# Reading the interface between a nanobody and a bacterial oxidoreductase

The target is an oxidoreductase from Betaproteobacteria, or possibly one domain of it.

Target sequence: MPELTPDNLIRYGRLQADASRRYEPAETDDPASGPPDEPDWVVSLSIWLKARDTLRTRRHPVAILLEPDAEPSDLLENGSRTIDATGIAFIAVNFPTYTDGRGYSIAQILRTHYGWRGELRAVGDVLIDTIHYQARCGFDSFAVKPGHDPVKALHALKTFSHHYQQGYMKPVEPELAGA

Starting nanobody (VHH): EVQLVESGGGLVQPGGSLRLSCAASGRTFDIILMAWYRQAPGKGRELVAGILGYSGTKYADSVKGRFTISRDNAKNTLYLQMNSLRPEDTAVYYCAAAFDLSGSSNLFAEEAFDYWGQGTLVTVSS

Here is the predicted structure of the unmutated complex.
């Protein structure tokens, strides 16, 4: 059954449902097996590192979740300075509490040092008060925490984005839904 | 550069109230994290209250229900309303600010703040 979620995901300036699902293998499973080849699966960094040769061949790419203690350089391969985006739907960074600032550093490193041009999503304790700074750090989608009004968060983000449009470069993917 | 100047300190009786102000100048529109710290004589600085953005507040347990932090962006001013003051609240109160939240597992830890005021003395005499 597909998961039904409220429209709490802000993505490219619009609210939408968050269809993403976390892959959490049972203790008895081989975690390197990965999730079914279906859209919207999110794997941990550790699973990506173990299984990326297989996960990249999927019809439906996976997203990678980085915890605040993640080392973003682990995504680099074969001496490269930039991340190989093959098979990656987006990178998500977890904010376990709004007071944890390590996710901001991770985003800046991914964008400025490791050349990530794909979607970068803030998840976890994502509040109206954090979204503006998250956008400045290079996040371009936001899963708003349950109990917060995502419409107010979107309006707040649009208000502040005019002040910072000349800052960080947006991902290459255009905003086509408004066209 | 950001400069912070505290005011509003003074001598007050136990049970009294004071309101501290912190005027910020310079590149103030980028400031996202502000806080009040205090330092009693012979002690280390401790967090009193912090504010992320305009409403993400945090308070030390010792001041919850008595102190209220607030921020007025139009005036670039941080406030601390202190009610029901006790002799234990006697300290130099410092305003602190940051516009770079990166790298800390706790945004309200002292090392997260790049800019500090000179402090304002609050004395609560018994």
């Amino acid at each position: 059954m597909p998961e039904l979620t409220p429209d709490n995901l802000i993505r490219y300036g619009r609210l939408q449902a968050d269809a993403s699902r976390r892959y959490e293998p049972a203790e008895t499973d081989d975690p390197a097996s990965g999730p079914p080849d279906e859209p919207d699966w999110v794997v941990s960094l550790s699973i990506w590192l173990k299984a990326r040769d297989t996960l990249r061949t999927r019809r439906h790419p996976v997203a990678i979740l980085l915890e605040p203690d993640a080392e973003p350089s682990d995504l680099l391969e074969n001496g490269s300075r930039t991340i190989d985006a093959t098979g990656i739907a987006f990178i998500a960074v977890n904010f376990p509490t709004y007071t944890d600032g390590r996710g901001y550093s991770i985003a800046q490193i991914l964008r400025t040092h490791y050349g990530w041009r794909g979607e970068l999503r803030a998840v976890g304790d994502v509040l109206i008060d954090t979204i503006h700074y998250q956008a400045r750090c290079g996040f371009d989608s936001f899963a708003v925490k349950p109990g917060h009004d995502p419409v107010k968060a979107l309006h707040a983000l649009k208000t502040f984005s005019h002040h910072y449009q000349q800052g960080y470069m947006k991902p290459v993917e255009p905003e086509l839904a408004g066209a | 550069e950001v400069q912070l100047v505290e005011s509003g300190g003074g001598l007050v009786q136990p049970g009294g109230s004071l309101r501290l102000s912190c005027a910020a100048s310079g590149r103030t529109f980028d400031i996202i994290l502000m806080a009040w710290y205090r330092q009693a004589p012979g002690k280390g600085r401790e967090l009193v209250a912090g504010i992320l953005g305009y409403s993400g507040t945090k308070y030390a347990d010792s001041v919850k229900g008595r102190f209220t932090i607030s921020r007025d962006n139009a005036k670039n001013t941080l406030y601390l309303q202190m009610n029901s003051l006790r002799p234990e609240d006697t300290a130099v109160y410092y305003c602190a600010a940051a516009f770079d939240l990166s790298g800390s597992s706790n945004l309200f830890a002292e090392e997260a703040f790049d800019y500090w005021g000179q402090g304002t003395l609050v004395t609560v005499s018994s």

The site combines helical target residues, including G101, R102, Y104, D129, Y133 and R136, with loop residues such as Y98, T99 and Y164. The nanobody meets it with its three binding loops, CDR1, CDR2 and CDR3. Numbering runs sequentially along each chain rather than following an antibody scheme.

Each design adds one mutation to the running best, which at first is the starting nanobody. All structures and binding outcomes here come from computation, not experiment.

## 1. G103→A

Assuming the binder acquires G103→A in CDR3, the complex is predicted to be less stable. The glycine backbone hydrogen-bonds to target S105, whereas the alanine variant cannot be placed reliably on the target. Glycine allows backbone angles that strain other residues, and the loop may need that freedom. G103 stays.

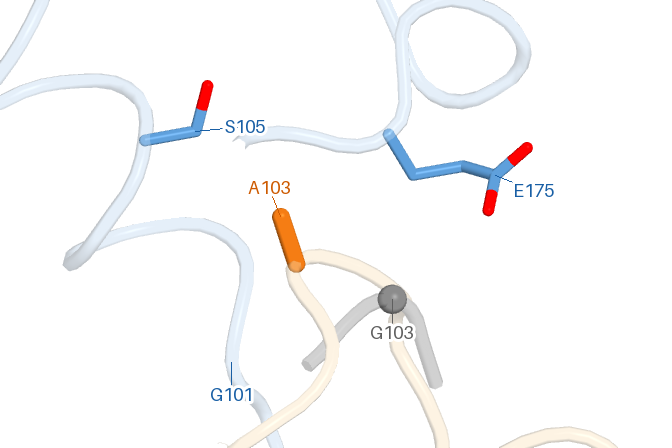
G103→A, with the old residue in gray, the new side chain in orange, and target G101, S105 and E175 in blue. In every panel, a dashed line is a polar contact in that particular model; a bond that most other predictions lack is treated as absent in the text.

## 2. N106→G

Due to N106→G in CDR3, the modelled interaction is undermined. The asparagine only grazes target T99, and the variant has no trustworthy bound structure, so contacts do not explain the loss. A glycine here may leave the loop too flexible. N106 is retained.

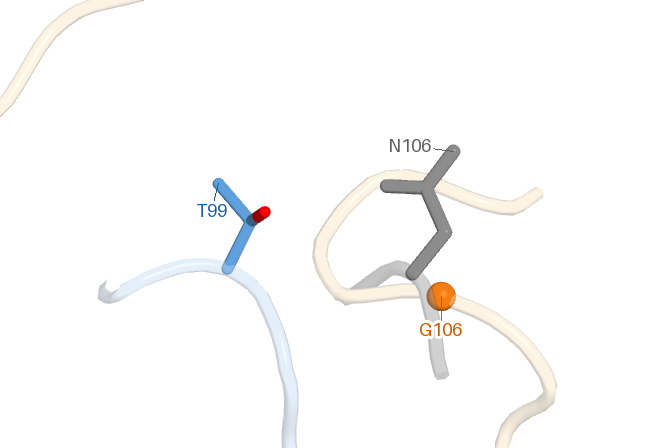
N106→G beside target T99, with the variant overlaid on the earlier design's pose.

## 3. S105→Y

Benchmarked against the running best, the S105→Y variant ranks about equally for predicted binding. Serine and tyrosine at this CDR3 position both rest against target R102, while binder S102 loses its packing on the target's S105. The large ring finds no additional partner, and the serine stays.

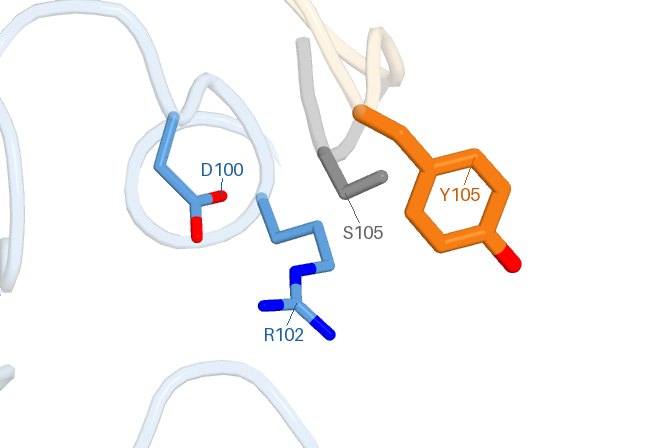
S105→Y near target D100 and R102.

## 4. S55→D

S55→D in CDR2 is expected to leave binding much as it is. The serine hydrogen-bonds to target D129. Aspartate bonds to the same residue through its backbone but brings two negative charges close together. That bond may help it tolerate the repulsion. The running best is unchanged.

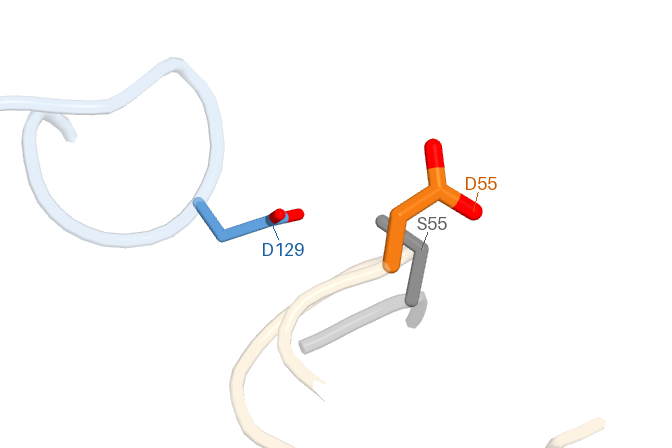
S55→D next to target D129.

## 5. L107→I

If the binder takes on L107→I in CDR3, the computed complex is far more stable. Both residues pack on target T99 and share a backbone-to-backbone hydrogen bond with it, and isoleucine actually gives up leucine's contact with target G101.

The contacts therefore do not account for the gain. Isoleucine branches closer to the backbone and favors extended conformations, which might steady the pairing with T99. This design becomes the running best.

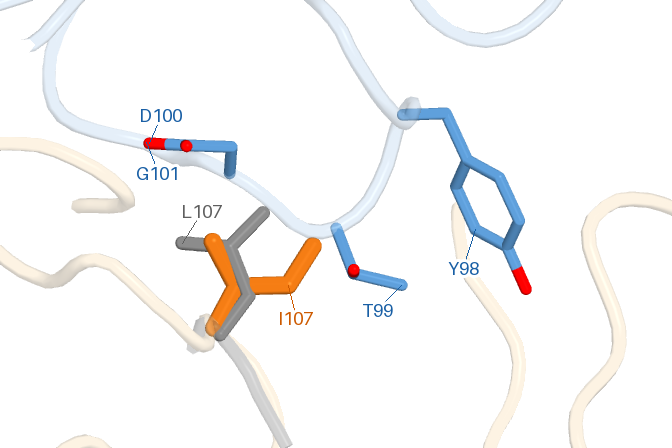
L107→I with target Y98, T99, D100 and G101, the old binder overlaid on the new pose.

## 6. G56→Y

With G56→Y in CDR2, the predicted interaction is weakened. Glycine makes a backbone hydrogen bond to target D129. Tyrosine loses it, instead packing on target Y98, L127, D129 and H148 and hydrogen-bonding to H148. Binder L52 also gains contact with target T130.

More contact need not mean a better design: the lost bond, or the cost of fitting a bulky ring, may outweigh the additions. The mutation is dropped.

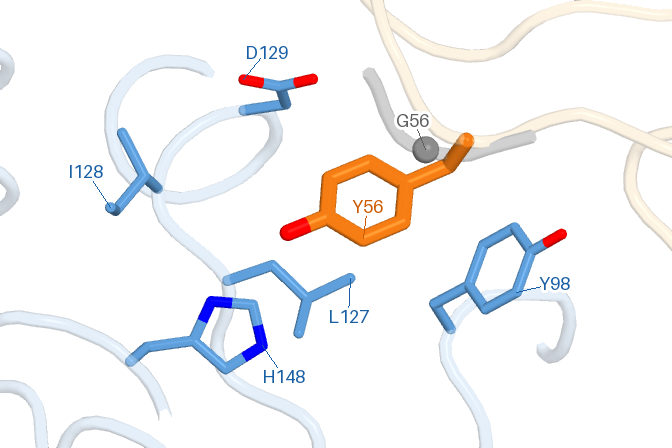
G56→Y among target Y98, L127, I128, D129 and H148.

## 7. F108→M

Set against the running best, the F108→M variant ranks about level for modelled binding. This CDR3 phenylalanine lies against target Y98 and T99, which methionine scarcely reaches. The ring's packing thus seems to contribute little. F108 remains.

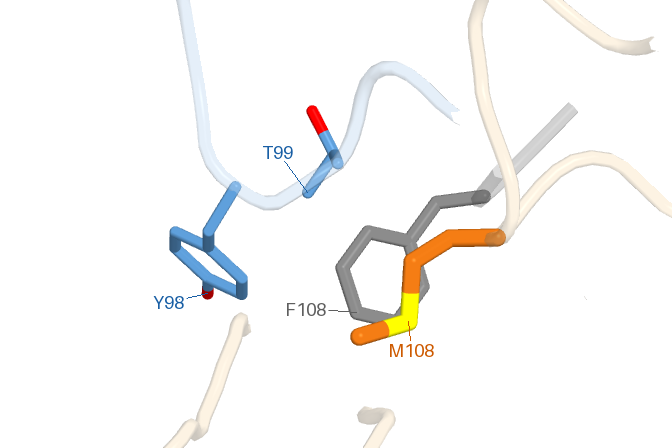
F108→M alongside target Y98 and T99.

## 8. G56→H

G56→H in CDR2 is expected to make little difference to binding. Histidine replaces glycine's backbone hydrogen bond to target D129 with one from its side chain and packs on target Y98 and L127. Binder L52 again picks up target T130. Keeping a bond to D129 may be why this ring fares better than tyrosine, but it is not carried forward.

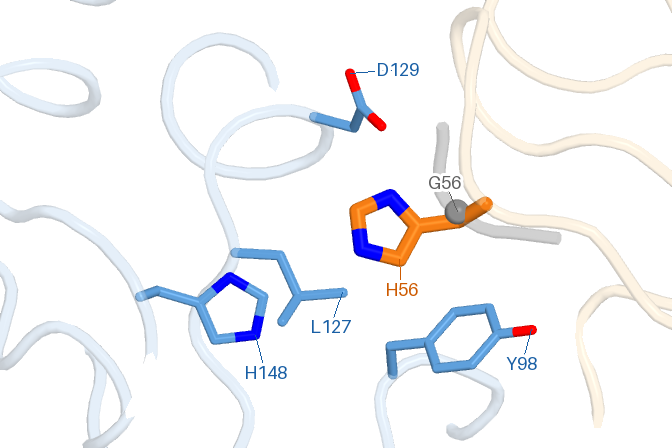
G56→H with target Y98, L127, D129 and H148.

## 9. I107→H

Should the binder acquire I107→H, the complex is predicted to be far less stable. Isoleucine holds CDR3 against target T99 through packing and backbone pairing, while no dependable binding geometry emerges for histidine. A flat, polar ring probably suits this spot poorly compared with a compact aliphatic group. I107 is kept.

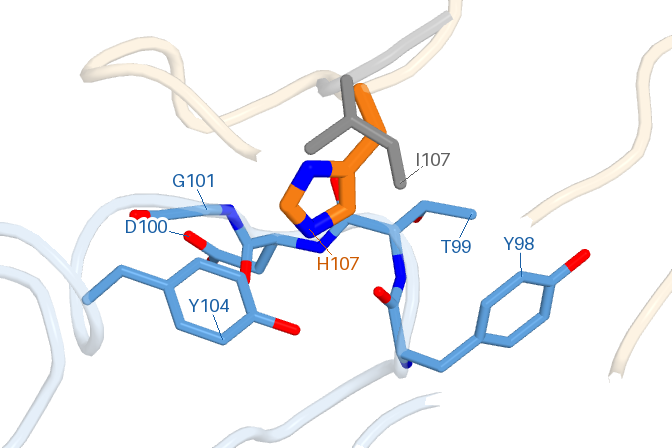
I107→H overlaid on the earlier design's pose, near target Y98, T99, D100, G101 and Y104.

## 10. S102→R

After S102→R in CDR3, the computed strength of the interaction is essentially undisturbed. Serine packs on target S105, whereas arginine only brushes target G101 and Y104. Binder G103 loses its hydrogen bonds to target G101 and S105, and binder D100 trades a hydrogen bond to target Y133 for a salt bridge with target R136. Gains and losses may cancel, and S102 stays.

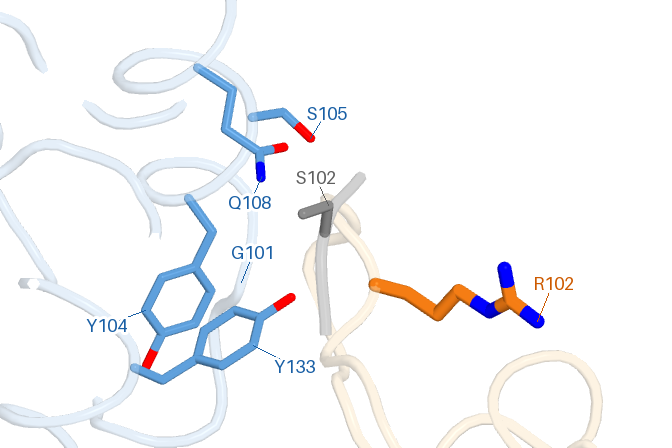
S102→R amid target G101, Y104, S105, Q108 and Y133.

## 11. G56→S

Compared with the running best, the G56→S variant ranks far higher for predicted binding. Serine preserves glycine's backbone hydrogen bond to target D129, adds a side-chain bond to it, and packs on both D129 and target Y98. Binder S102 also gains a hydrogen bond to target Y133.

A hydroxyl is a good donor for a carboxylate. Taken with tyrosine and histidine, this suggests that this CDR2 position rewards bonding to D129 with little added bulk. S56 joins I107 in the running best.

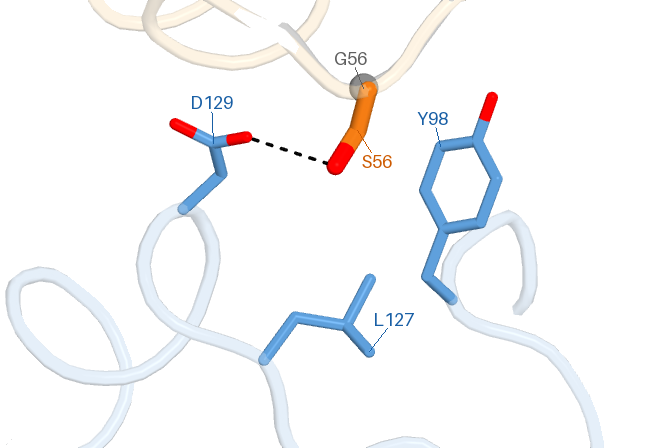
G56→S beside target Y98, L127 and D129.

## 12. D100→E

D100→E in CDR3 is expected to improve binding. Aspartate hydrogen-bonds to target Y133, while glutamate, one methylene longer, packs on that ring and forms a salt bridge with target R136. The extra reach plausibly lets one side chain serve both partners.

The gain comes even though binder S102 loses its bond to Y133 and binder G103 loses its bonds to target G101 and S105. E100 is carried forward with S56 and I107.

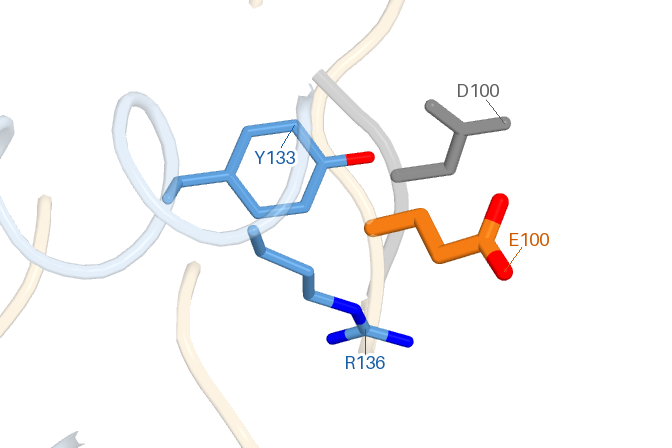
D100→E with target Y133 and R136.

## 13. L101→Y

Assuming the binder carries L101→Y in CDR3, the modelled complex is far less stable. Leucine nestles against target Y104 and Y133, and its backbone hydrogen-bonds to Y133. The tyrosine variant's placement is too uncertain to interpret, but a longer, rigid side chain may not fit beside those rings. L101 is retained.

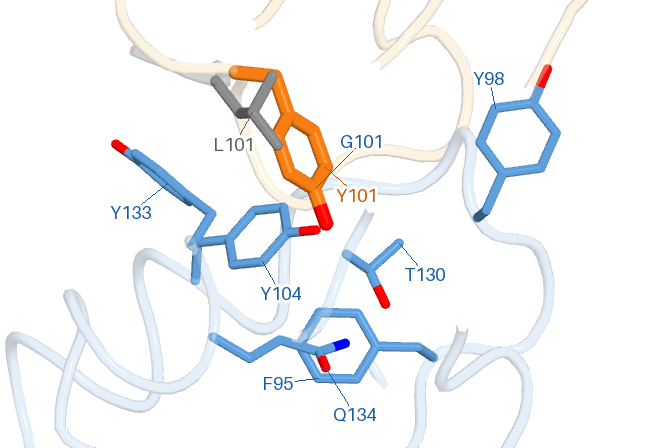
L101→Y overlaid on the earlier design's pose, with target residues including Y98, Y104, T130 and Y133.

## 14. F29→L

With F29→L in CDR1, the predicted interaction is about as strong as before. Phenylalanine leans on target H163 and Y164, while leucine makes no lasting contact with the target. This patch therefore appears to be a minor contributor. The running best keeps F29.

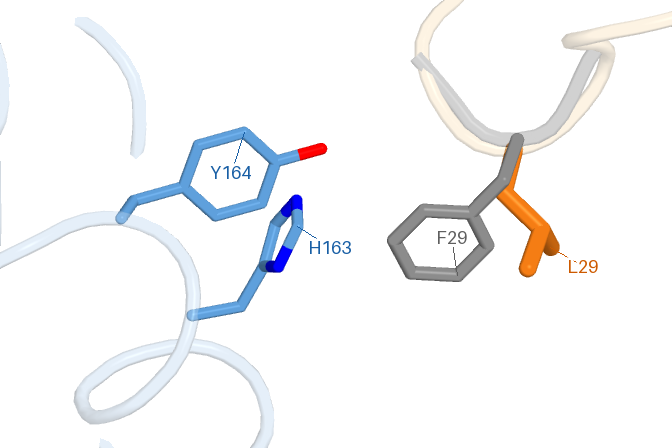
F29→L near target H163 and Y164.

## 15. F108→Y

Benchmarked against the running best, the F108→Y variant ranks about the same for computed binding. Tyrosine keeps this CDR3 position's packing on target Y98 and T99 and adds a hydrogen bond to Y98. That target residue also gains bonds from the backbones of binder S56 and K58, and packing from binder I107. Why the additions bring no clear benefit is not evident from the contacts. F108 stays.

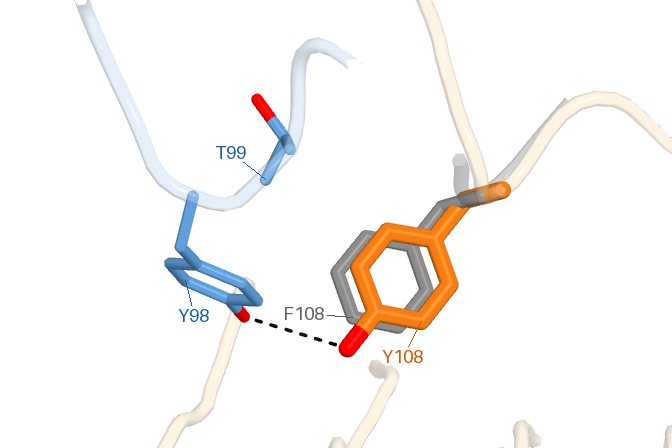
F108→Y beside target Y98 and T99.

## 16. S105→P

S105→P in CDR3 is expected to leave binding roughly unchanged. Proline sits against target R102, just as serine and tyrosine do. Tolerance of such different residues suggests that side-chain identity matters little here. The mutation is not adopted.

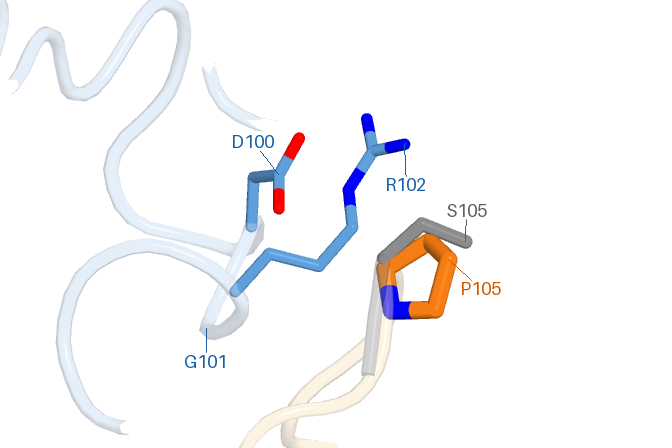
S105→P with target D100, G101 and R102.

## What the predictions favor

The best design overall combines G56→S, D100→E and L107→I. It ranks far above the start for predicted binding, and its interface is modelled with confidence.

Its sequence: EVQLVESGGGLVQPGGSLRLSCAASGRTFDIILMAWYRQAPGKGRELVAGILGYSSTKYADSVKGRFTISRDNAKNTLYLQMNSLRPEDTAVYYCAAAFELSGSSNIFAEEAFDYWGQGTLVTVSS

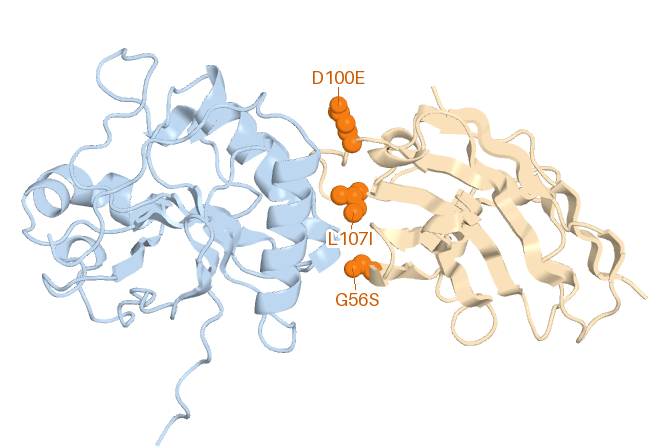
The whole final complex, with the target in pale blue, the binder in pale orange, and binder S56, E100 and I107 as orange spheres.

In CDR3, the predictions favor aliphatic side chains of particular shapes: isoleucine at 107, paired with target T99, and leucine at 101, against target Y104 and Y133. Position 100 does better with an acid long enough to pack on Y133 while reaching target R136. In CDR2, position 56 favors a small hydrogen-bond donor for target D129, which binder Y54 and S55 also engage. Backbone bonds from binder T57 to target Y98, and from binder S104 to target G101 and R102, add to the modelled interface, though no mutation tests them.

The changes to avoid are tyrosine at binder positions 56 and 101, histidine at 107, alanine at 103 and glycine at 106, the last two perhaps because they disturb the loop. Binder positions 29, 55, 102, 105 and 108 accept the substitutions tried without clear gain. On this target, the predictions favor small adjustments of shape and reach over added bulk.